# A nanobody against a peptidyl-prolyl cis-trans isomerase

This site on a peptidyl-prolyl cis-trans isomerase mixes aromatic and aliphatic side chains with the polar backbone of loops and strands. A binder faces the problem of covering the oily surfaces without stranding hydrogen-bonding groups away from water.

Target sequence: MSTVKNGSSVKVHYRGTLNDGTEFDSSYERGETLDFQVGTGQMIPGFDSGVVGMTAGETKTITIEPEMGYGNVNPQAITEVAKTQFPDDFDFAIGATVHGQGPQGPIMAKILAENPDTIQLDFNHPLAGETLTFEVEMVEIS

Starting nanobody: QVQLVESGGGLVQAEGSLRLSCLVSGDISSLDILGWYRQAPGKQREFVARIESNGNPEYADSVRGRFTISKDNSKKTLYLQMGSLQPEDTAVYYCRLFRLRIYWGQGTQVTVSS

A model of the two together, with the target as the first chain:
């Protein structure tokens, strides 16, 4: 029985979901496996270590906490912006992404809340604060 | 799938400036985090700066106010503008793209003489 060890070359399929069940990434969507050598730093550490001990055909759930993923929410990146900064007919849908131009290039933010005169914008990475759940299918070990 | 090629390193006198570039071969995802790391002789690789696809930059304390990270999505290029350089900034500078698979460039040498 072959099992994944450090140094193994593997081919996997995976599906990544957030706490609310939203799928943020999938190898199935791309139609090809994710191929890497285990224990060499090619993958983020939780994913890399999480496949150790798997056998071909096995499916395993790997969970990565925000600090090892896309980071914790930074409260300093959440800002109130006056509605007068937007076009008169702008739709302030909660959860929608707004685009702009910053000093370091294009910027994006998510609308968190609408107040009478302001909009609360979140400039964090879209996956900040999220636990990443990967369902991993071991396709090949060599 | 993704390759990173750094350029713009070299020898510069203290208080001088350099601009590093990192050309990304392949598609950049809206979830990717691009950044710069450096490794001085005898030290571990350390974080310098990063910029998310949403444009939000972060800096190490040692470079805040002196270095500026930026990107040009149309050119698939990440930049690091380094000002007020000191001998302590001497290192190999690496471009990094963070997603599930982590990508590193081969590095570009920056040498700051006193």

All structures and binding effects here are computed, not measured. Numbering is sequential along each chain. Mutations are made in the nanobody's current lead, the best design so far.

## L100V

Binder Leu100, in CDR3, nestles among target Tyr14, Leu34, Ile44, Phe47 and Phe134, sharing a backbone hydrogen bond with Ile44. L100V leaves the nanobody a weaker predicted binder and is dropped. The variant cannot be placed reliably; valine may be too short to fill this hydrophobic pocket.

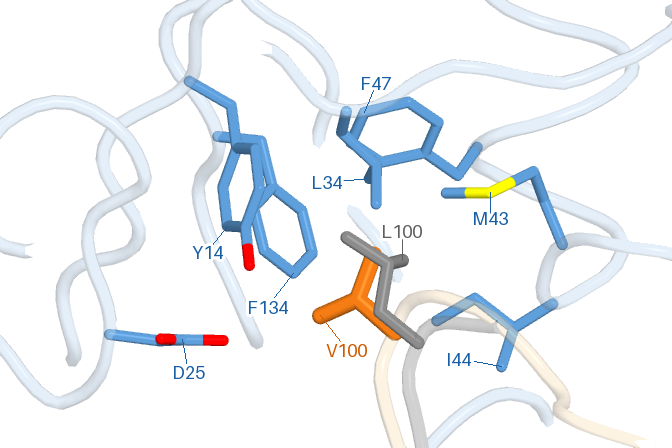
L100V, old side chain gray and new orange, with target Tyr14, Leu34, Ile44, Phe47 and Phe134 in blue. In every panel, a dashed line is a polar contact in that particular model; the text goes by what most predictions agree on, which may be fewer bonds.

## G55Y/F98Y/L100D

Binder Gly55 grazes target Pro106 and Ile107, Phe98 lies against target Ile44, Gly69 and Tyr70, and Leu100 occupies the pocket. For this variant, we'd expect far weaker binding than the current lead's, so it is discarded. No dependable complex emerges. Burying aspartate's charge is a plausible cost, though no mutation is isolated.

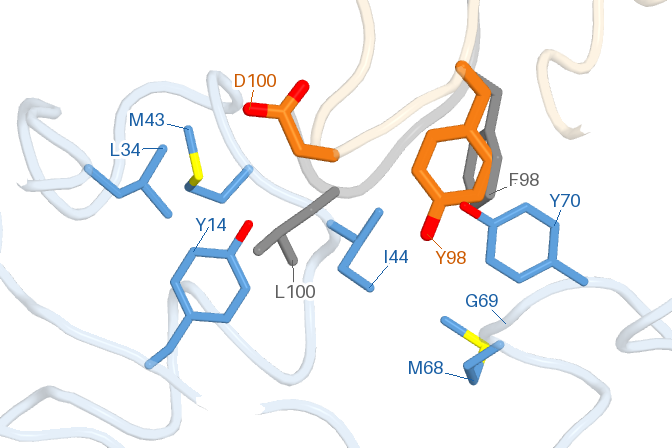
L100D/F98Y superimposed on the earlier pose, with target Tyr14, Ile44 and Tyr70.

## R101V

Binder Arg101 hydrogen-bonds to the target's Asp35 backbone and rests on its Met43. Placed in the current lead, R101V shifts predicted binding sharply for the worse and is rejected. Its pose is uncertain, but valine probably lacks the reach and polarity to replace arginine.

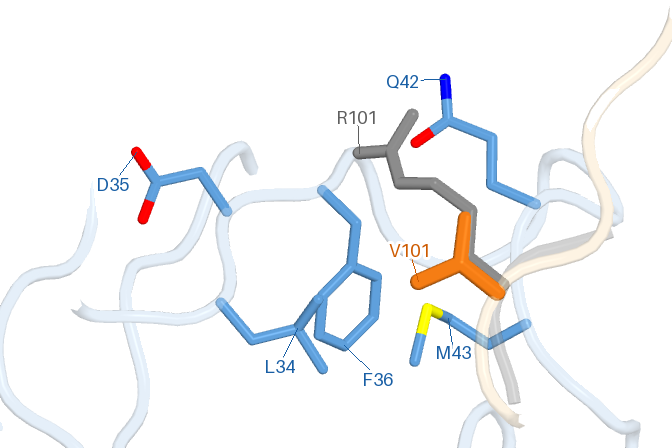
R101V beside target Asp35 and Met43.

## G55S/R99Y

Both binder residues are peripheral: Gly55 skims target Pro106 and Ile107, and Arg99 skims target Ile44 and Tyr70. G55S/R99Y leaves a much weaker predicted binder, and the lead stands. The variant has no reliable pose, and such sparse original contacts do not explain the loss.

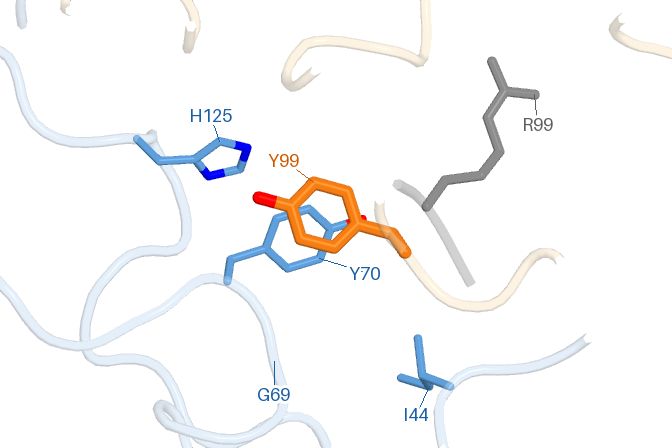
R99Y superimposed on the earlier pose, with target Ile44, Tyr70 and His125.

## I33H/L100G/R101Y

Binder Ile33, in CDR1, touches target His125, while Leu100 fills the pocket and Arg101 bonds to target Asp35. Expected binding falls far below the current lead's, and the variant is abandoned. Its placement is unresolved. An emptied pocket and a missing arginine would fit the earlier losses, but the blame cannot be divided.

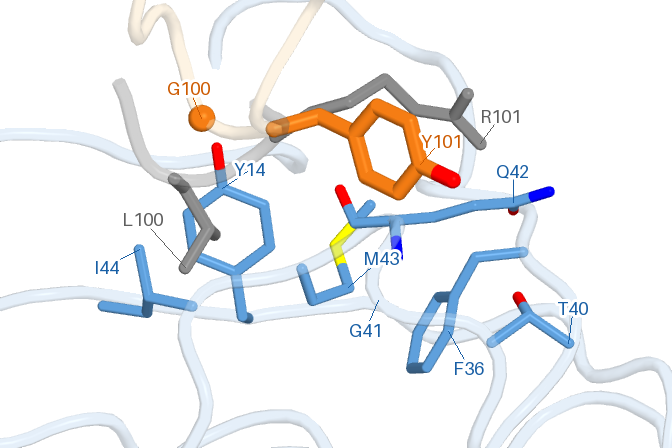
L100G/R101Y superimposed on the earlier pose, with target Tyr14, Met43 and Ile44.

## L31Y

Binder Leu31, in CDR1, covers target His125, Pro126 and Leu127, its backbone hydrogen-bonded to His125. L31Y shifts modelled binding favorably and becomes the current lead. Tyrosine keeps these contacts and reaches target Tyr70, while binder Ile51 meets target Gln104. The larger ring may help by bridging two target loops.

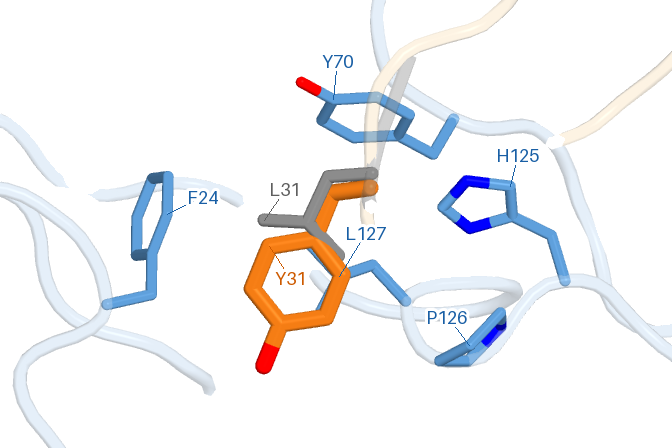
L31Y with target Tyr70, His125, Pro126 and Leu127.

## S30Y/N54T/N56F

Binder Ser30 brushes target Met108. In CDR2, Asn54 pairs backbones with that methionine and bonds to the backbone of target Phe123 and Asn124; binder Asn56 also bonds to Phe123. The mutations leave a stronger predicted binder and are carried forward.

Tyr30 now covers target Met108 and Pro126. Thr54 gives up the Asn124 bond but leans on Phe123, and Phe56 lies against target Gln76, Ala77 and Phe123. Binder Glu58 gains a hydrogen bond to target Asn74. Together, the added contacts probably outweigh packing lost at target Gln104 and His125.

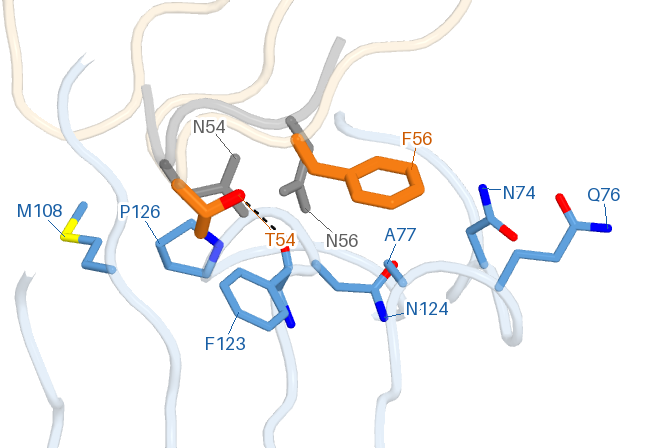
N54T/N56F with target Gln76, Ala77, Met108 and Phe123.

## F56W/E58K/I102E

Binder Phe56 and Glu58 hold the contacts just described; Ile102 rests on target Met43 and Ile44 and pairs backbones with target Gln42. We'd expect this variant to bind more weakly than the current lead, which stays.

Trp56 retains only Phe123, Lys58 has no lasting partner, and Glu102 contacts only Gln42. Binder Arg99 also approaches the like-charged target Arg30. Lost packing, the broken Asn74 bond and repulsion may all contribute.

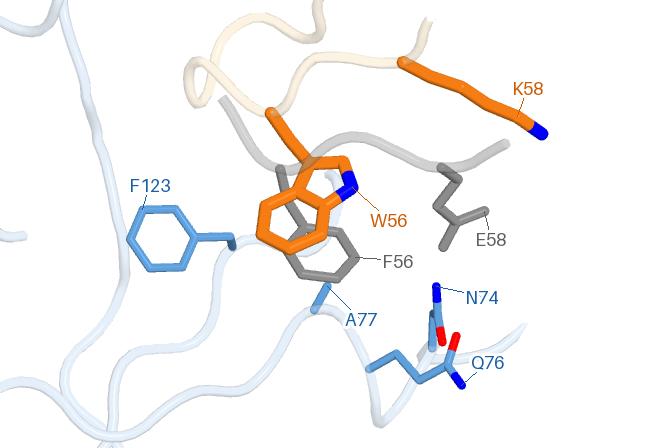
F56W/E58K with target Asn74, Gln76, Ala77 and Phe123.

## E52L/F98Y

Binder Glu52, in CDR2, scarcely reaches target His125, and Phe98 sits against target Ile44, Gly69 and Tyr70. In the current lead, E52L/F98Y shifts computed binding favorably and is kept. Leu52 settles against target Asn124 and His125, while Tyr98 preserves the Ile44 and Tyr70 packing and hydrogen-bonds to the Gly69 backbone. Either the nonpolar cover or the new bond could account for the gain.

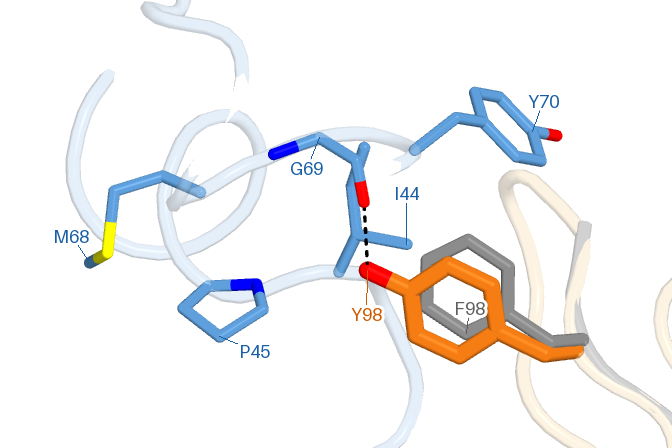
F98Y with target Ile44, Gly69 and Tyr70.

## T54L

Binder Thr54 both touches and hydrogen-bonds to target Met108 and Phe123. T54L leaves a weaker predicted binder, so threonine stays. Leucine keeps Met108 and reaches target Pro126, but loses both interactions with Phe123. A compact polar side chain seems to suit this spot, since asparagine also bonds to the target backbone here.

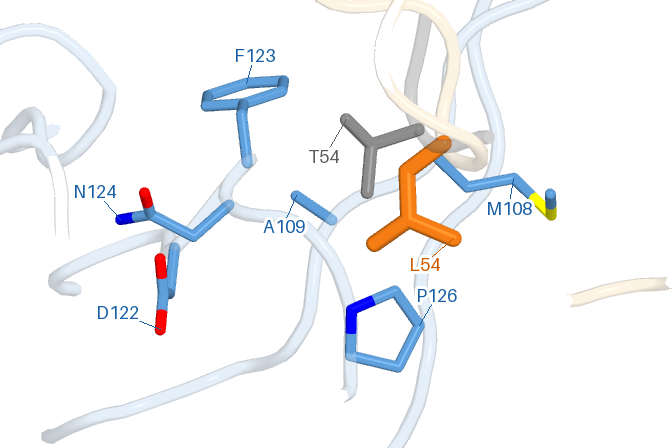
T54L with target Met108, Phe123 and Pro126.

## Y31L/F56N

Binder Tyr31 now contacts target Phe24 as well as His125 through Leu127, and Phe56 spans target Gln76, Ala77 and Phe123. For this double reversion, we'd expect weaker binding than the current lead's; it is set aside. Leu31 loses Phe24, Asn56 makes only glancing contact, and binder Glu58 releases target Asn74. Reduced surface burial is a likely cause.

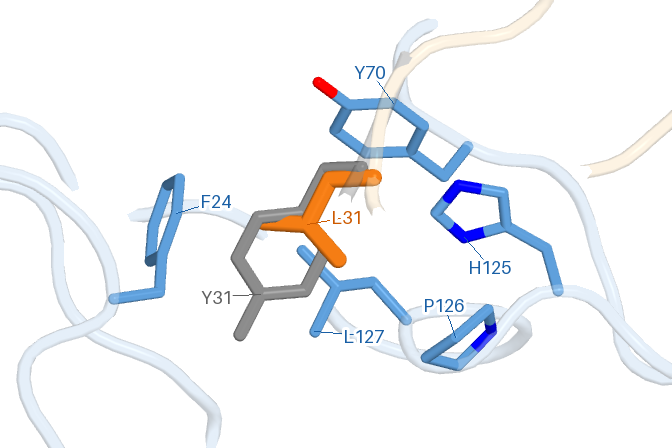
Y31L with target Phe24, His125, Pro126 and Leu127.

## Y31L/P57T

Binder Tyr31 has the same contacts, while Pro57, in CDR2, has no persistent target partner. Y31L/P57T shifts predicted binding favorably and becomes the current lead. Leu31 again loses target Phe24, and Thr57 only brushes target Gln104, so the contacts do not explain the gain. The comparison suggests that F56N hurts the previous variant, although P57T could instead be offsetting a cost of Y31L.

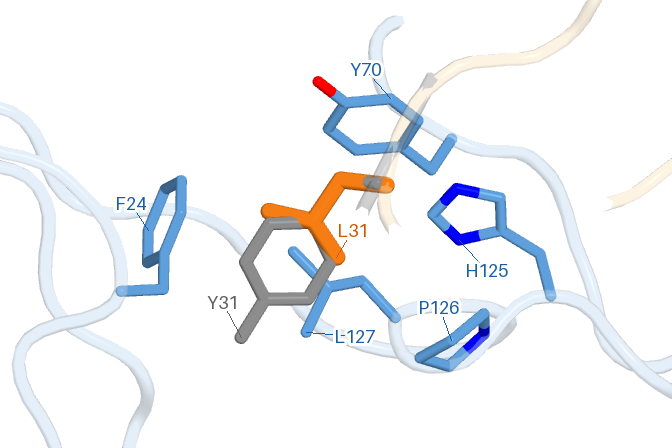
Y31L beside target Phe24, Tyr70 and His125.

## F56L/Y98D/I102V

Binder Phe56 covers the patch around target Ala77, Tyr98 engages target Ile44, Gly69 and Tyr70, and Ile102 lies on target Met43 and Ile44. The mutations leave a weaker predicted binder and are not retained. Leu56 touches only Ala77, Asp98 disengages, and Val102 contacts only target Gln42, keeping the backbone bond. All three side chains shrink, which probably uncovers nonpolar surface.

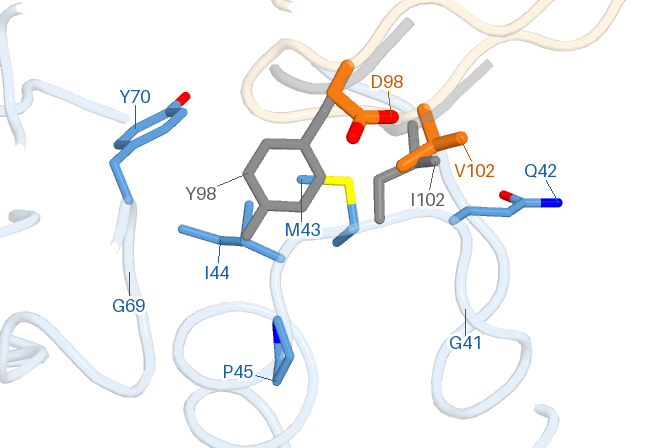
I102V/Y98D with target Gln42, Met43, Ile44 and Tyr70.

## Y30S/T54N/T57P

Binder Tyr30 rests on target Pro126, Thr54 holds target Met108 and Phe123, and Thr57 skims target Gln104. We'd expect far weaker binding from these reversions, and the current lead holds.

Ser30 loses contact, and Asn54 trades Phe123 packing for a bond to target Asn124. In the binder framework, Lys71 loses its backbone bond with target Gln104, and Asn73 parts from target Pro106. The combination may loosen this whole flank.

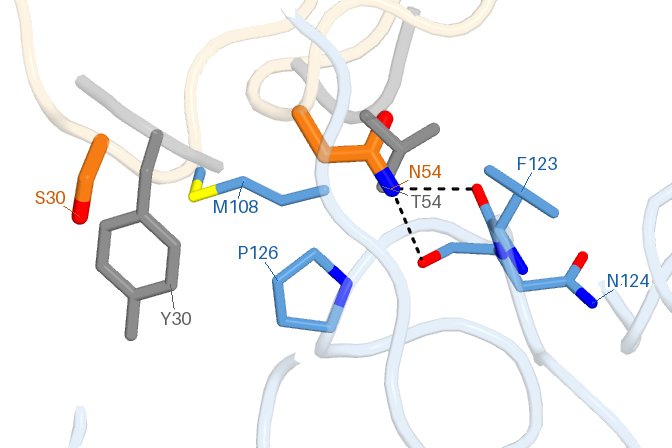
T54N/Y30S with target Met108, Phe123, Asn124 and Pro126.

## Y30L

Binder Tyr30 lies against the ring of target Pro126. Y30L leaves modelled binding about where it was, and the lead keeps tyrosine. Leucine touches target Met108 instead, apparently exchanging one hydrophobic contact for a comparable one.

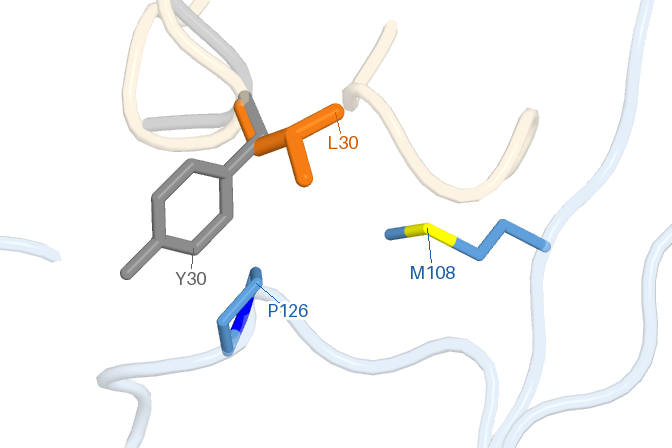
Y30L with target Met108 and Pro126.

## The resulting interface

The best design overall carries S30Y/E52L/N54T/N56F/P57T/F98Y. It is predicted to bind far better than the starting nanobody, through a confidently modelled interface.

Final sequence: QVQLVESGGGLVQAEGSLRLSCLVSGDISYLDILGWYRQAPGKQREFVARILSTGFTEYADSVRGRFTISKDNSKKTLYLQMGSLQPEDTAVYYCRLYRLRIYWGQGTQVTVSS

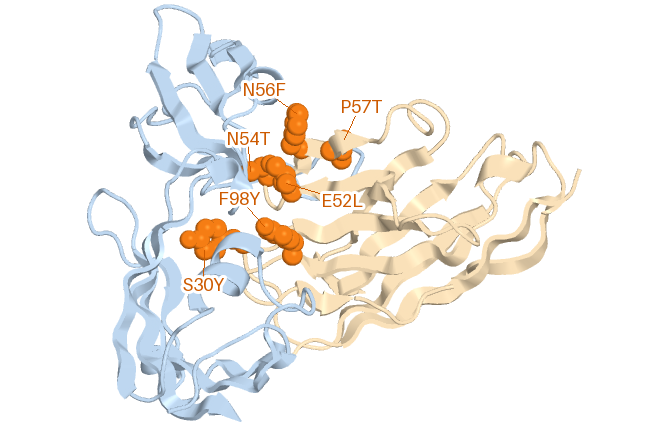
The whole complex, target pale blue and binder pale orange, with side chains that differ from the start as orange spheres.

The predictions favor a binder anchored by CDR3: Leu100 in the hydrophobic pocket, Arg101 reaching the target's Asp35 backbone, and Ile102 covering target Met43 and Ile44. Binder position 98 suits an aromatic ring, with tyrosine adding a hydrogen bond.

In CDR2, they favor a small hydrogen-bonding residue at 54 and, on evidence from combined mutations, Leu52, Phe56, Thr57 and Glu58. In CDR1, leucine or tyrosine can serve at 30 and 31, over the loop around target Pro126.

They discourage shortening Leu100, replacing Arg101 with a short hydrophobe, or putting a bulky nonpolar residue at 54. Combinations that place acids at binder positions 98, 100 or 102, or that replace Gly55, also lower predicted binding, though those individual effects remain unseparated.